Scientist: The target is the probable RNA polymerase sigma-C factor of Mycobacterium bovis: MTATASDDEAVTALALSAAKGNGRALEAFIKATQQDVWRFVAYLSDVGSADDLTQETFLRAIGAIPRFSARSSARTWLLAIARHVVADHIRHVRSRPRTTRGARPEHLIDGDRHARGFEDLVEVTTMIADLTTDQREALLLTQLLGLSYADAAAVCGCPVGTIRSRVARARDALLADAEPDDLTG

The starting binder is a 117-residue nanobody: QLQLVESGGGLVQAGGSLRLSCTASGSANVMGWFRQGPGKEREFVAVIIIDNGITYYVDSVKGRFTISRDNAKNTLYLQMNSLKSEDTAVYYCAAYRQTSSSGRAYWGKGTRVTVSS

This is the structural model for those sequences.
């Protein structure tokens, strides 16, 4: 699930080739990155919106890819687009969102569901529910998606030291909540 | 608000051809076709970047499908030749329109293509 440094180089090569009009490279780039995009937008918004936000991310990325020049890894570049897509979505939320109130942590942990990714989503959503938006983003990018702190800083548009402090505060908040009962199991 | 209206779907035998059309109510930066087969996730089929005319195709349709547009009619086409049963899907027209500070994707209702073998 987590990309290695050599995997990032391969994905960036695909994006550079796609930037020159190579459709096979574009297809491979989408396949290599779509799970990360889906998980990221789902955790930042909701499962009900995640498919649409993923497709919007790729539509936007396709329009922008001719100008991609590898100043960052392609994965980092794409996740920055995804972050903007989520922000736009939240800013332009329809008056009737599909998310239910019952999708809070207790409801998401309703027995034995074995769909891959869904179990991870439920556990992660529960863990991060009380973090600030900045802490949630930093934690998801570095700990769930496996980005380096430098790459996560690029996605968020902030200094690396800021990512380090956000991750540290997120961990402190999770550990503080664990002293009661919920995270010691 | 961008509206997209697809047409041209139908039932066709394997090896046959269909031409899908999508009329847009306004301009877009990217337009394309996506499809969703039975029990599958929606996938890209072909896209065109309006500014420069660059096209991309998923490998499974390359050489068989051709995306094109008529700027005067604001209409996007997908010519589908040598159709296979695995091409059976609902085909969606999609567009991305960039505004000054944000962008938005728009989707048509879809047109069903069924390829019998």
């Amino acid at each position: 699930m987590t990309a290695t440094a050599s995997d990032d180089e391969a994905v960036t090569a695909l994006a550079l080739s796609a930037a020159k009009g190579n459709g096979r490279a574009l297809e491979a780039f989408i396949k290599a990155t779509q799970q990360d995009v889906w998980r990221f937008v789902a955790y930042l918004s909701d499962v009900g919106s995640a498919d649409d936000l993923t497709q919007e991310t790729f539509l936007r990325a396709i329009g922008a890819i001719p100008r991609f020049s590898a100043r960052s890894s392609a994965r980092t570049w794409l996740l920055a687009i995804a972050r903007h897509v989520v922000a736009d979505h939240i800013r332009h939320v329809r008056s009737r969102p599909r998310t239910t109130r019952g999708a809070r942590p207790e409801h998401l942990i309703d027995g034995d569901r074995h769909a891959r990714g869904f179990e991870d989503l439920v556990e992660v959503t529960t863990m991060i529910a009380d973090l600030t938006t900045d802490q949630r983003e930093a934690l998801l990018l570095t700990q769930l998606l496996g980005l380096s702190y430098a790459d996560a800083a690029a996605v968020c548009g902030c200094p690396v030291g800021t990512i380090r402090s956000r991750v540290a505060r997120a961990r402190d908040a999770l550990l503080a909540d664990a002293e009661p009962d919920d995270l010691t199991g | 608000q961008l509206q997209l209206v697809e047409s041209g779907g139908g039932l066709v035998q394997a090896g046959g051809s269909l031409r899908l059309s999508c009329t847009a109510s306004g301009s877009a930066n990217v337009m394309g076709w996506f499809r969703q087969g039975p029990g599958k996730e929606r996938e890209f089929v072909a896209v065109i970047i309006i500014d420069n005319g660059i096209t991309y195709y998923v490998d499974s349709v390359k050489g068989r499908f051709t995306i094109s547009r008529d700027n005067a009619k604001n209409t996007l086409y997908l010519q589908m030749n040598s159709l296979k049963s695995e091409d059976t899907a609902v085909y969606y027209c999609a567009a991305y329109r960039q505004t000054s500070s944000s962008g938005r994707a728009y989707w048509g209702k879809g047109t069903r293509v069924t390829v019998s073998s």

Where do they meet?

Colleague: Mostly on target helices. Numbering each chain sequentially, without an antibody scheme, binder F34, A94 and Y96 gather around target L59, while binder V47 and I49 cover target I62. Binder Y56 lies against the loop at target G21 and N22, and binder D59 forms a salt bridge with target R24. All structures and binding effects here are computed, not measured.

Scientist: What happens to binding with S to T at position 102?

Colleague: It probably stays level. Serine grazes target D88 and threonine finds no lasting partner, so the starting sequence remains the working design.

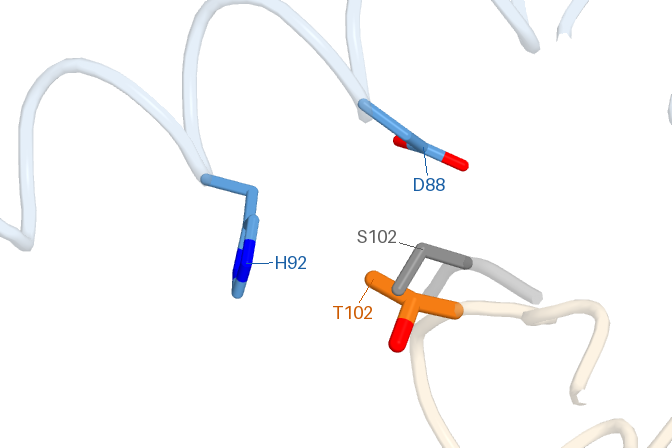
S to T at position 102 near target D88 and H92, with the old side chain gray, the new one orange and target residues blue. Each close-up shows one of several predicted models, with close polar atoms joined by dashes; the description keeps to bonds found in a majority of the models.

Scientist: Does combining Y to T at position 56, A to Y at 95, Y to W at 96 and G to D at 103 leave binding intact?

Colleague: No, predicted binding is severely impaired. The binder shifts, and its T56 loses tyrosine's hydrogen bond to the target A18 backbone and its packing against target G21, N22 and I62. Losing that ring is a plausible cause, though the swaps cannot be separated.

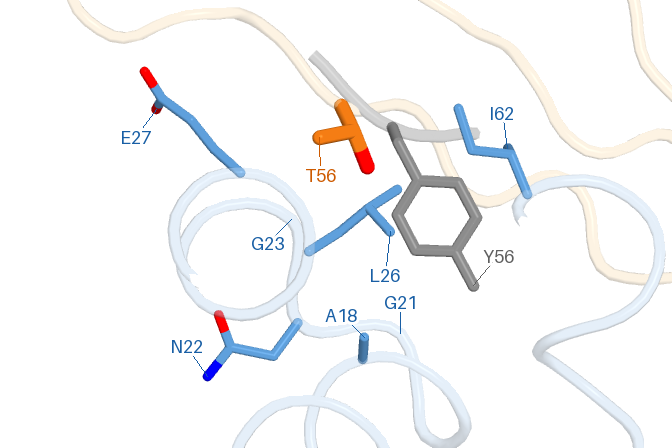
Y to T at position 56, with target A18, G21, N22, L26 and I62.

Scientist: Would you expect Y to E at position 96, S to Q at 102, G to Y at 103 and A to N at 105 to help?

Colleague: No, they should hinder engagement. Binder E96 gains a salt bridge to target R60, and binder N105 a hydrogen bond to the target E56 backbone. Those gains may not repay the cost of burying polar groups beside target L59.

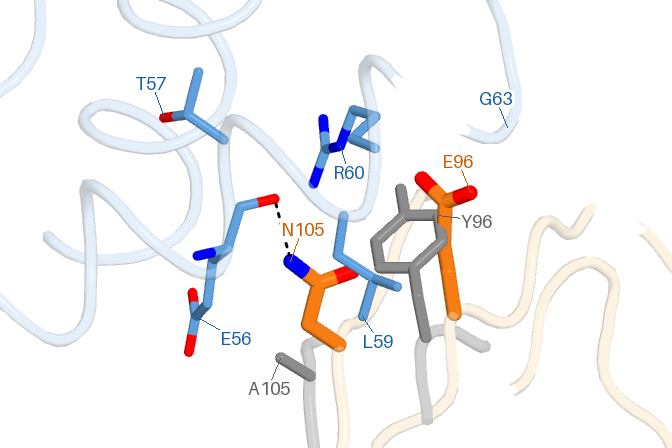
Y to E at position 96 and A to N at 105, with target E56, L59 and R60.

Scientist: Does N to S at position 52 reduce binding?

Colleague: No, it is predicted to increase it, and this mutant becomes the working design. Asparagine only brushes target P66 and serine has no stable contact, so the contacts leave the gain unexplained.

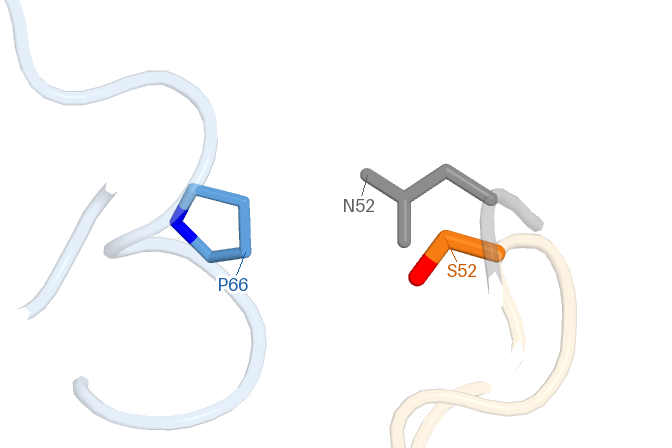
N to S at position 52, with target P66.

Scientist: How does Q to E at position 98 look?

Colleague: Unremarkable, with predicted binding unchanged. Glutamine has no regular partner, and glutamate hardly reaches target R67, perhaps too little for the opposite charges to matter. The swap is dropped.

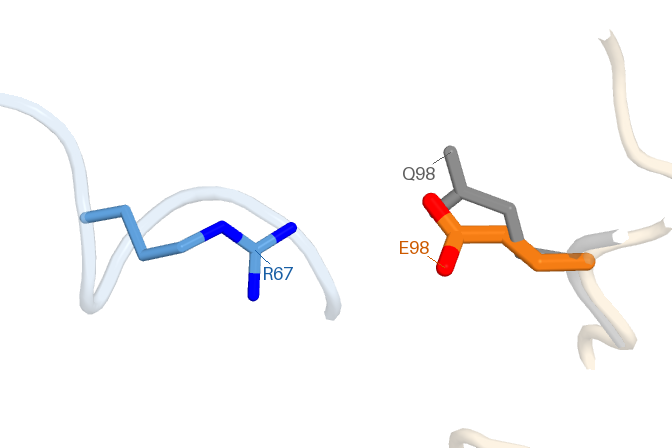
Q to E at position 98, with target R67.

Scientist: What happens with A to W at position 94?

Colleague: Binding probably deteriorates sharply. Alanine sits against target L59, whereas the tryptophan mutant cannot be placed reliably. There may be no room for its rings.

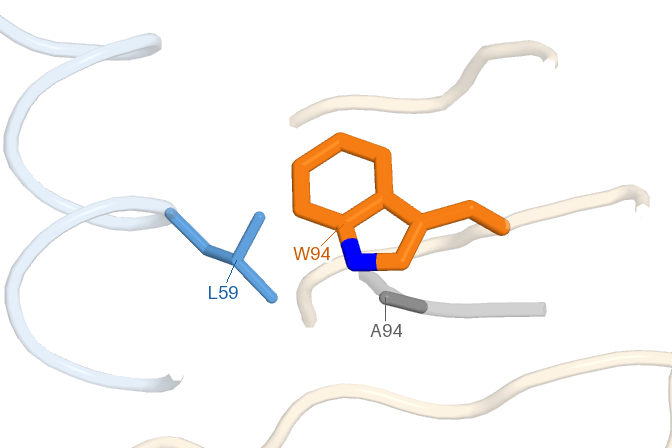
A to W at position 94, with target L59.

Scientist: Do V to S at position 30, S to N at 52, G to D at 103 and A to S at 105 leave binding intact?

Colleague: No, they are expected to impair it. Binder S105 gains hydrogen bonds to target E56 and R60, but position 30 loosens from target G63 and position 103 loses its backbone hydrogen bond to target R60. The helpful swap at 52 is also undone, so blame may be shared.

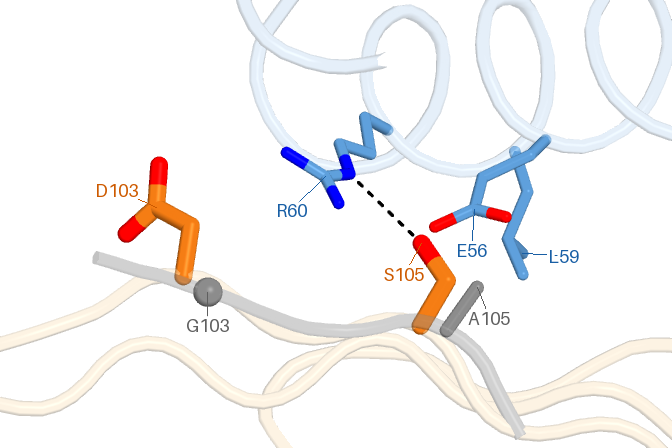
A to S at position 105 and G to D at 103, with target E56, L59 and R60.

Scientist: Would you expect A to K at position 95 to help?

Colleague: No, modelled engagement seems unaffected. Both residues only skim target L59, suggesting this side chain contributes little. Alanine stays.

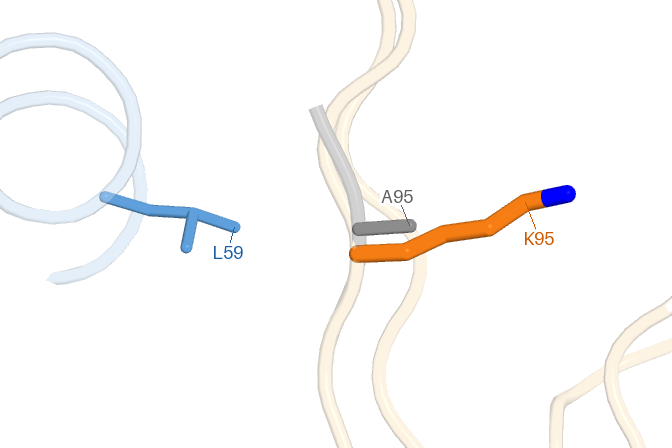
A to K at position 95, with target L59.

Scientist: Does R to E at position 104 reduce binding?

Colleague: No, predicted binding holds. Both residues hydrogen-bond to target H92, and glutamate adds a salt bridge to target R96. Packing lost elsewhere, including on target I62 and G63, may offset that. Arginine stays.

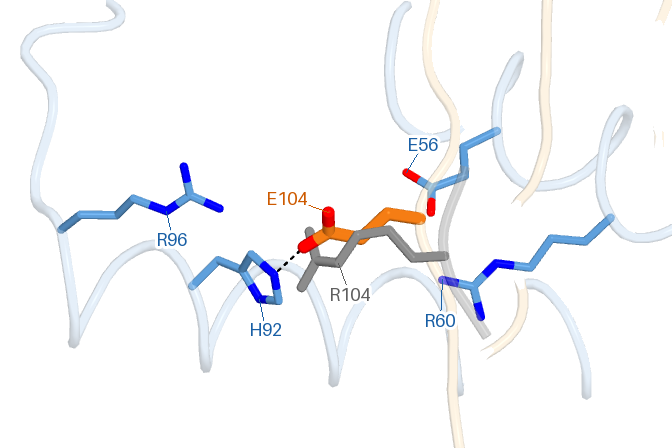
R to E at position 104, with target H92 and R96.

Scientist: How does I to F at position 49 look?

Colleague: Probably poor, though the predicted decline is uncertain. Phenylalanine keeps isoleucine's contact with target I62 and adds P66, but the binder shifts and its F44 leaves target E27 and I30. The ring may be too bulky.

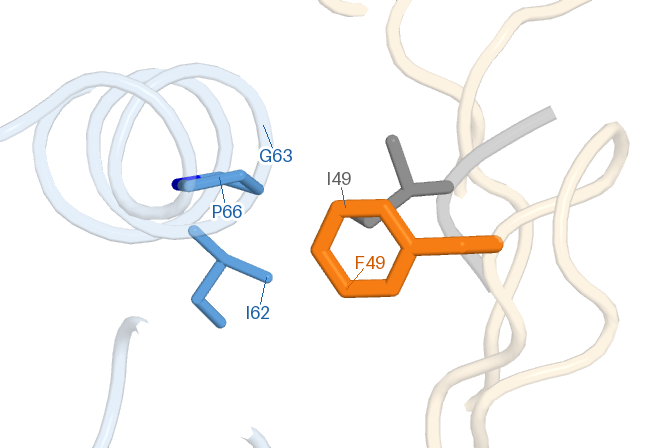
I to F at position 49, with target I62, G63 and P66.

Scientist: What happens with R to Y at position 104?

Colleague: Binding probably deteriorates. Tyrosine retains the hydrogen bond to target H92 and adds packing on target D88, while binder V30 and I49 lose contacts. The glutamate mutant loses those too without harm, so the cause is unclear.

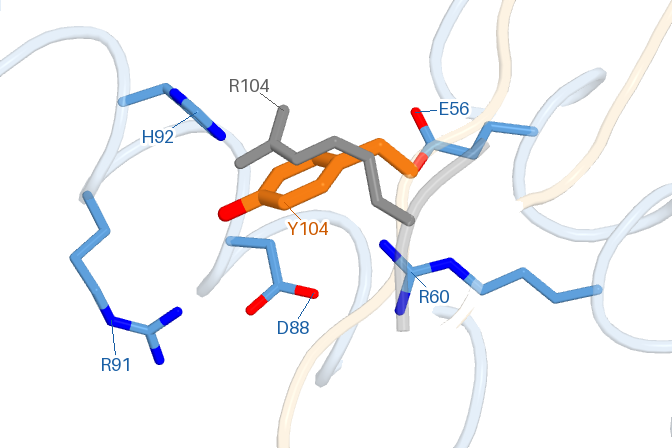
R to Y at position 104, with target D88, R91 and H92.

Scientist: Does A to M at position 94 leave binding intact?

Colleague: No, predicted binding suffers badly. Alanine's fit against target L59 again gives way to an uncertain placement. Since flexible methionine fares like tryptophan, space here looks tight.

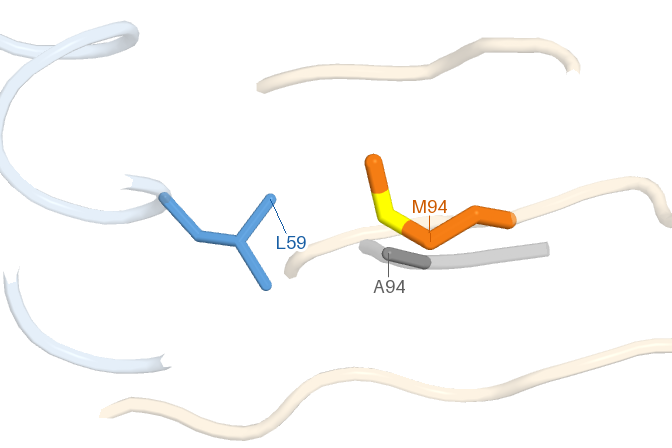
A to M at position 94, with target L59.

Scientist: Would you expect Y to F at position 96 to help?

Colleague: No, it should hinder engagement. The ring stays on target R60 but trades L59 for G63. Tyrosine's hydroxyl may help position it, although no hydrogen bond to the target is evident.

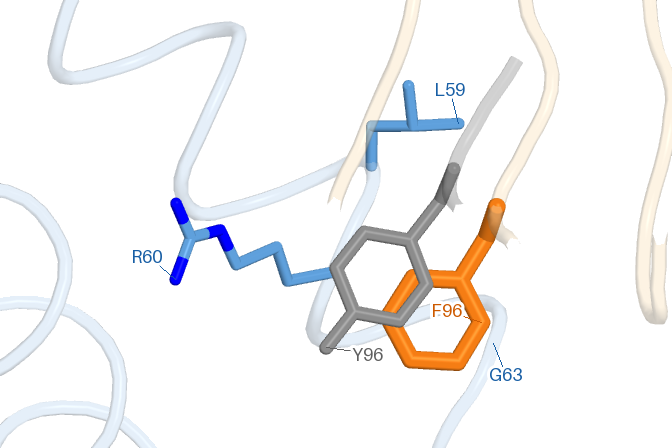
Y to F at position 96, with target L59, R60 and G63.

Scientist: Do I to V at position 49, A to L at 95, T to S at 99 and A to S at 105 reduce binding?

Colleague: No, they increase predicted binding, and all four enter the working design. Binder V49 meets target I62, G63 and P66, where isoleucine meets only I62. Binder S105 hydrogen-bonds to target E56, and binder D51 gains a salt bridge to target R67. Positions 95 and 99 remain peripheral, but no single swap can take the credit.

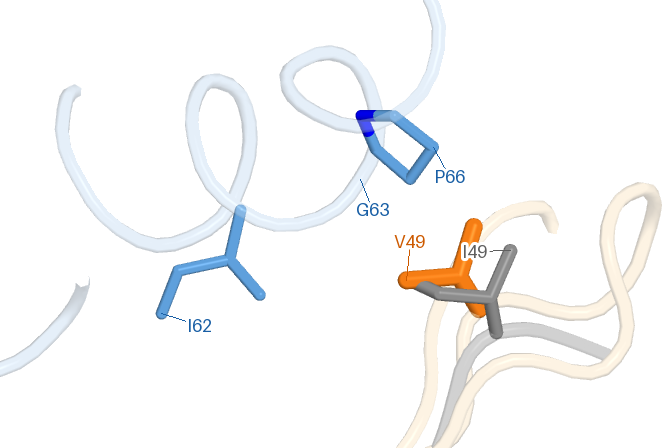
I to V at position 49, with target I62, G63 and P66.

Scientist: How do S to N at position 52, T to I at 55, L to A at 95 and G to S at 103 look?

Colleague: A little poor, with modelled binding slipping slightly. Binder S103 gains a backbone hydrogen bond to target R60. However, binder S52 now rests on target P66, which asparagine only grazes, and binder V30 and V49 lose target G63. That looser packing may outweigh the bond.

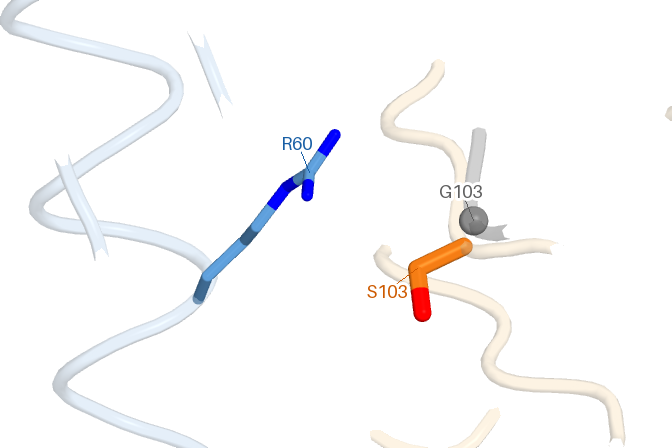
G to S at position 103, with target R60.

Scientist: What happens with V to M at position 47, V to L at 49, Y to L at 56 and Y to T at 96?

Colleague: Binding probably deteriorates greatly. The binder moves, its L56 lacks the bond to target A18 and the packing on target G21 and N22, and its T96 loses target R60. Both mutants lacking Y56 fare very badly, though neither isolates it.

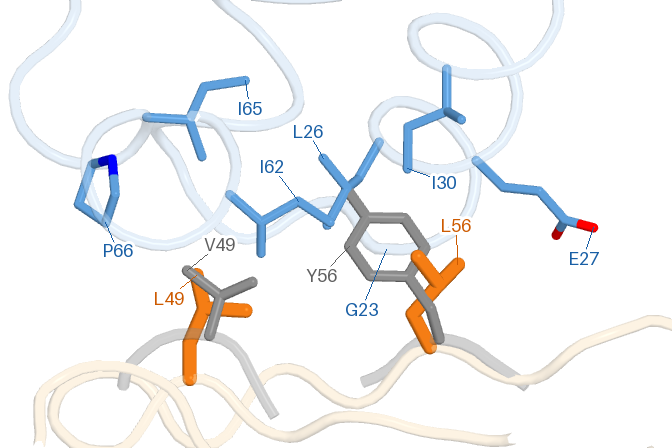
Y to L at position 56 and V to L at 49, with the old binder laid onto the new pose beside target L26, E27, I62 and P66.

Scientist: Does V to S at position 30, by itself, leave binding intact?

Colleague: No, it impairs predicted binding. Valine nestles against target L59 and G63, which serine scarcely reaches. This patch seems to prefer a nonpolar partner.

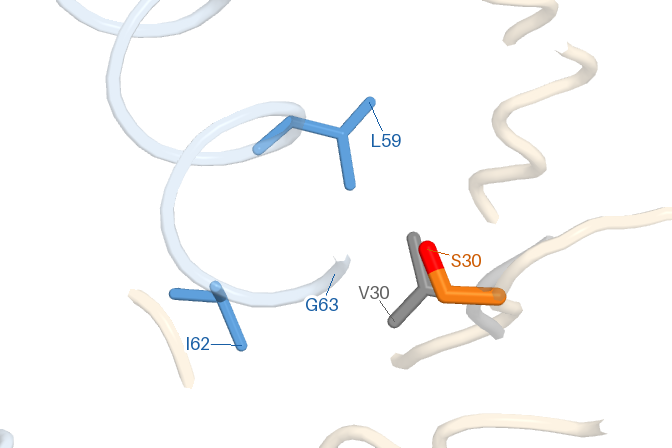
V to S at position 30, with target L59, I62 and G63.

Scientist: Would you expect S to D at position 102 to help?

Colleague: No, computed engagement seems unaffected. Serine has no steady partner, while aspartate pairs with target R91 but also approaches the negative target D88. Attraction and repulsion may cancel, and serine stays.

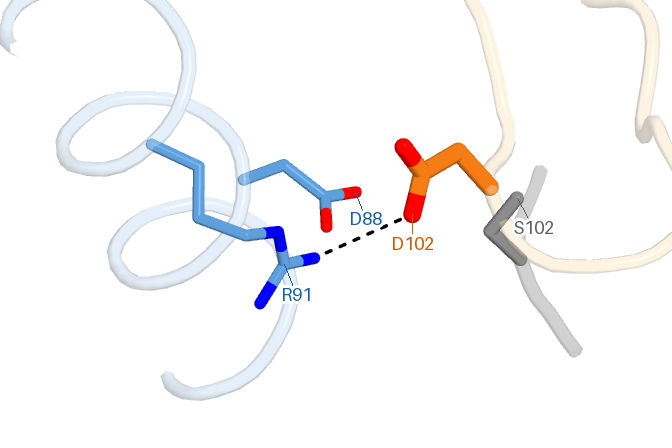
S to D at position 102, with target D88 and R91.

Scientist: Does T to I at position 55, by itself, reduce binding?

Colleague: No, it should increase it, and the swap is kept. Threonine brushes target G21 and isoleucine makes no persistent contact, so the contacts offer no explanation.

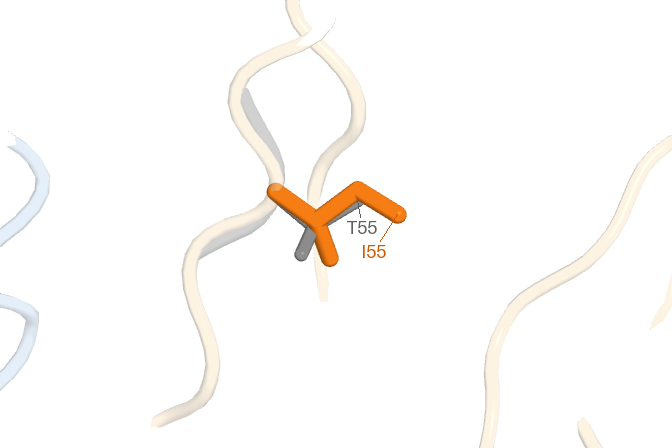
T to I at position 55, with no target residue close enough to draw.

Scientist: Which design comes out best overall?

Colleague: The one carrying V49, S52, I55, L95, S99 and S105. Its interface is confidently modelled, and it is predicted to bind far better than the start: QLQLVESGGGLVQAGGSLRLSCTASGSANVMGWFRQGPGKEREFVAVIVIDSGIIYYVDSVKGRFTISRDNAKNTLYLQMNSLKSEDTAVYYCALYRQSSSSGRSYWGKGTRVTVSS

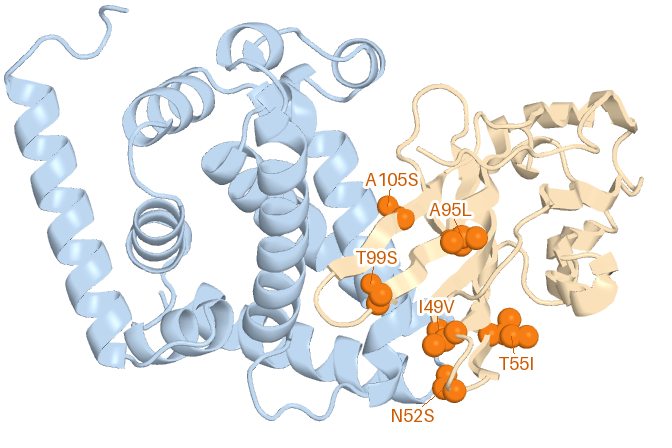
The final complex, with the target pale blue, the binder pale orange and side chains that differ from the start as orange spheres.

Scientist: So what does this target want from a binder?

Colleague: The predictions favor close nonpolar packing over target L59, I62, G63 and P66, supplied by binder V30, F34, F44, V47 and V49, with a small alanine at 94. They favor tyrosine at binder 96, against target L59 and R60, and probably at binder 56, reaching the target A18 backbone and adjoining loop. Around this core, binder E41, D51 and D59 pair with target R116, R67 and R24, and binder S105 with target E56, though none of these pairings is tested alone.

They argue against bulk at binder 94 and probably 49, a small polar residue at 30, tyrosine at 104, and replacing Y56 or Y96. Extra salt bridges from 102 or 104 bring no predicted gain, so preserving the fit of the core comes first.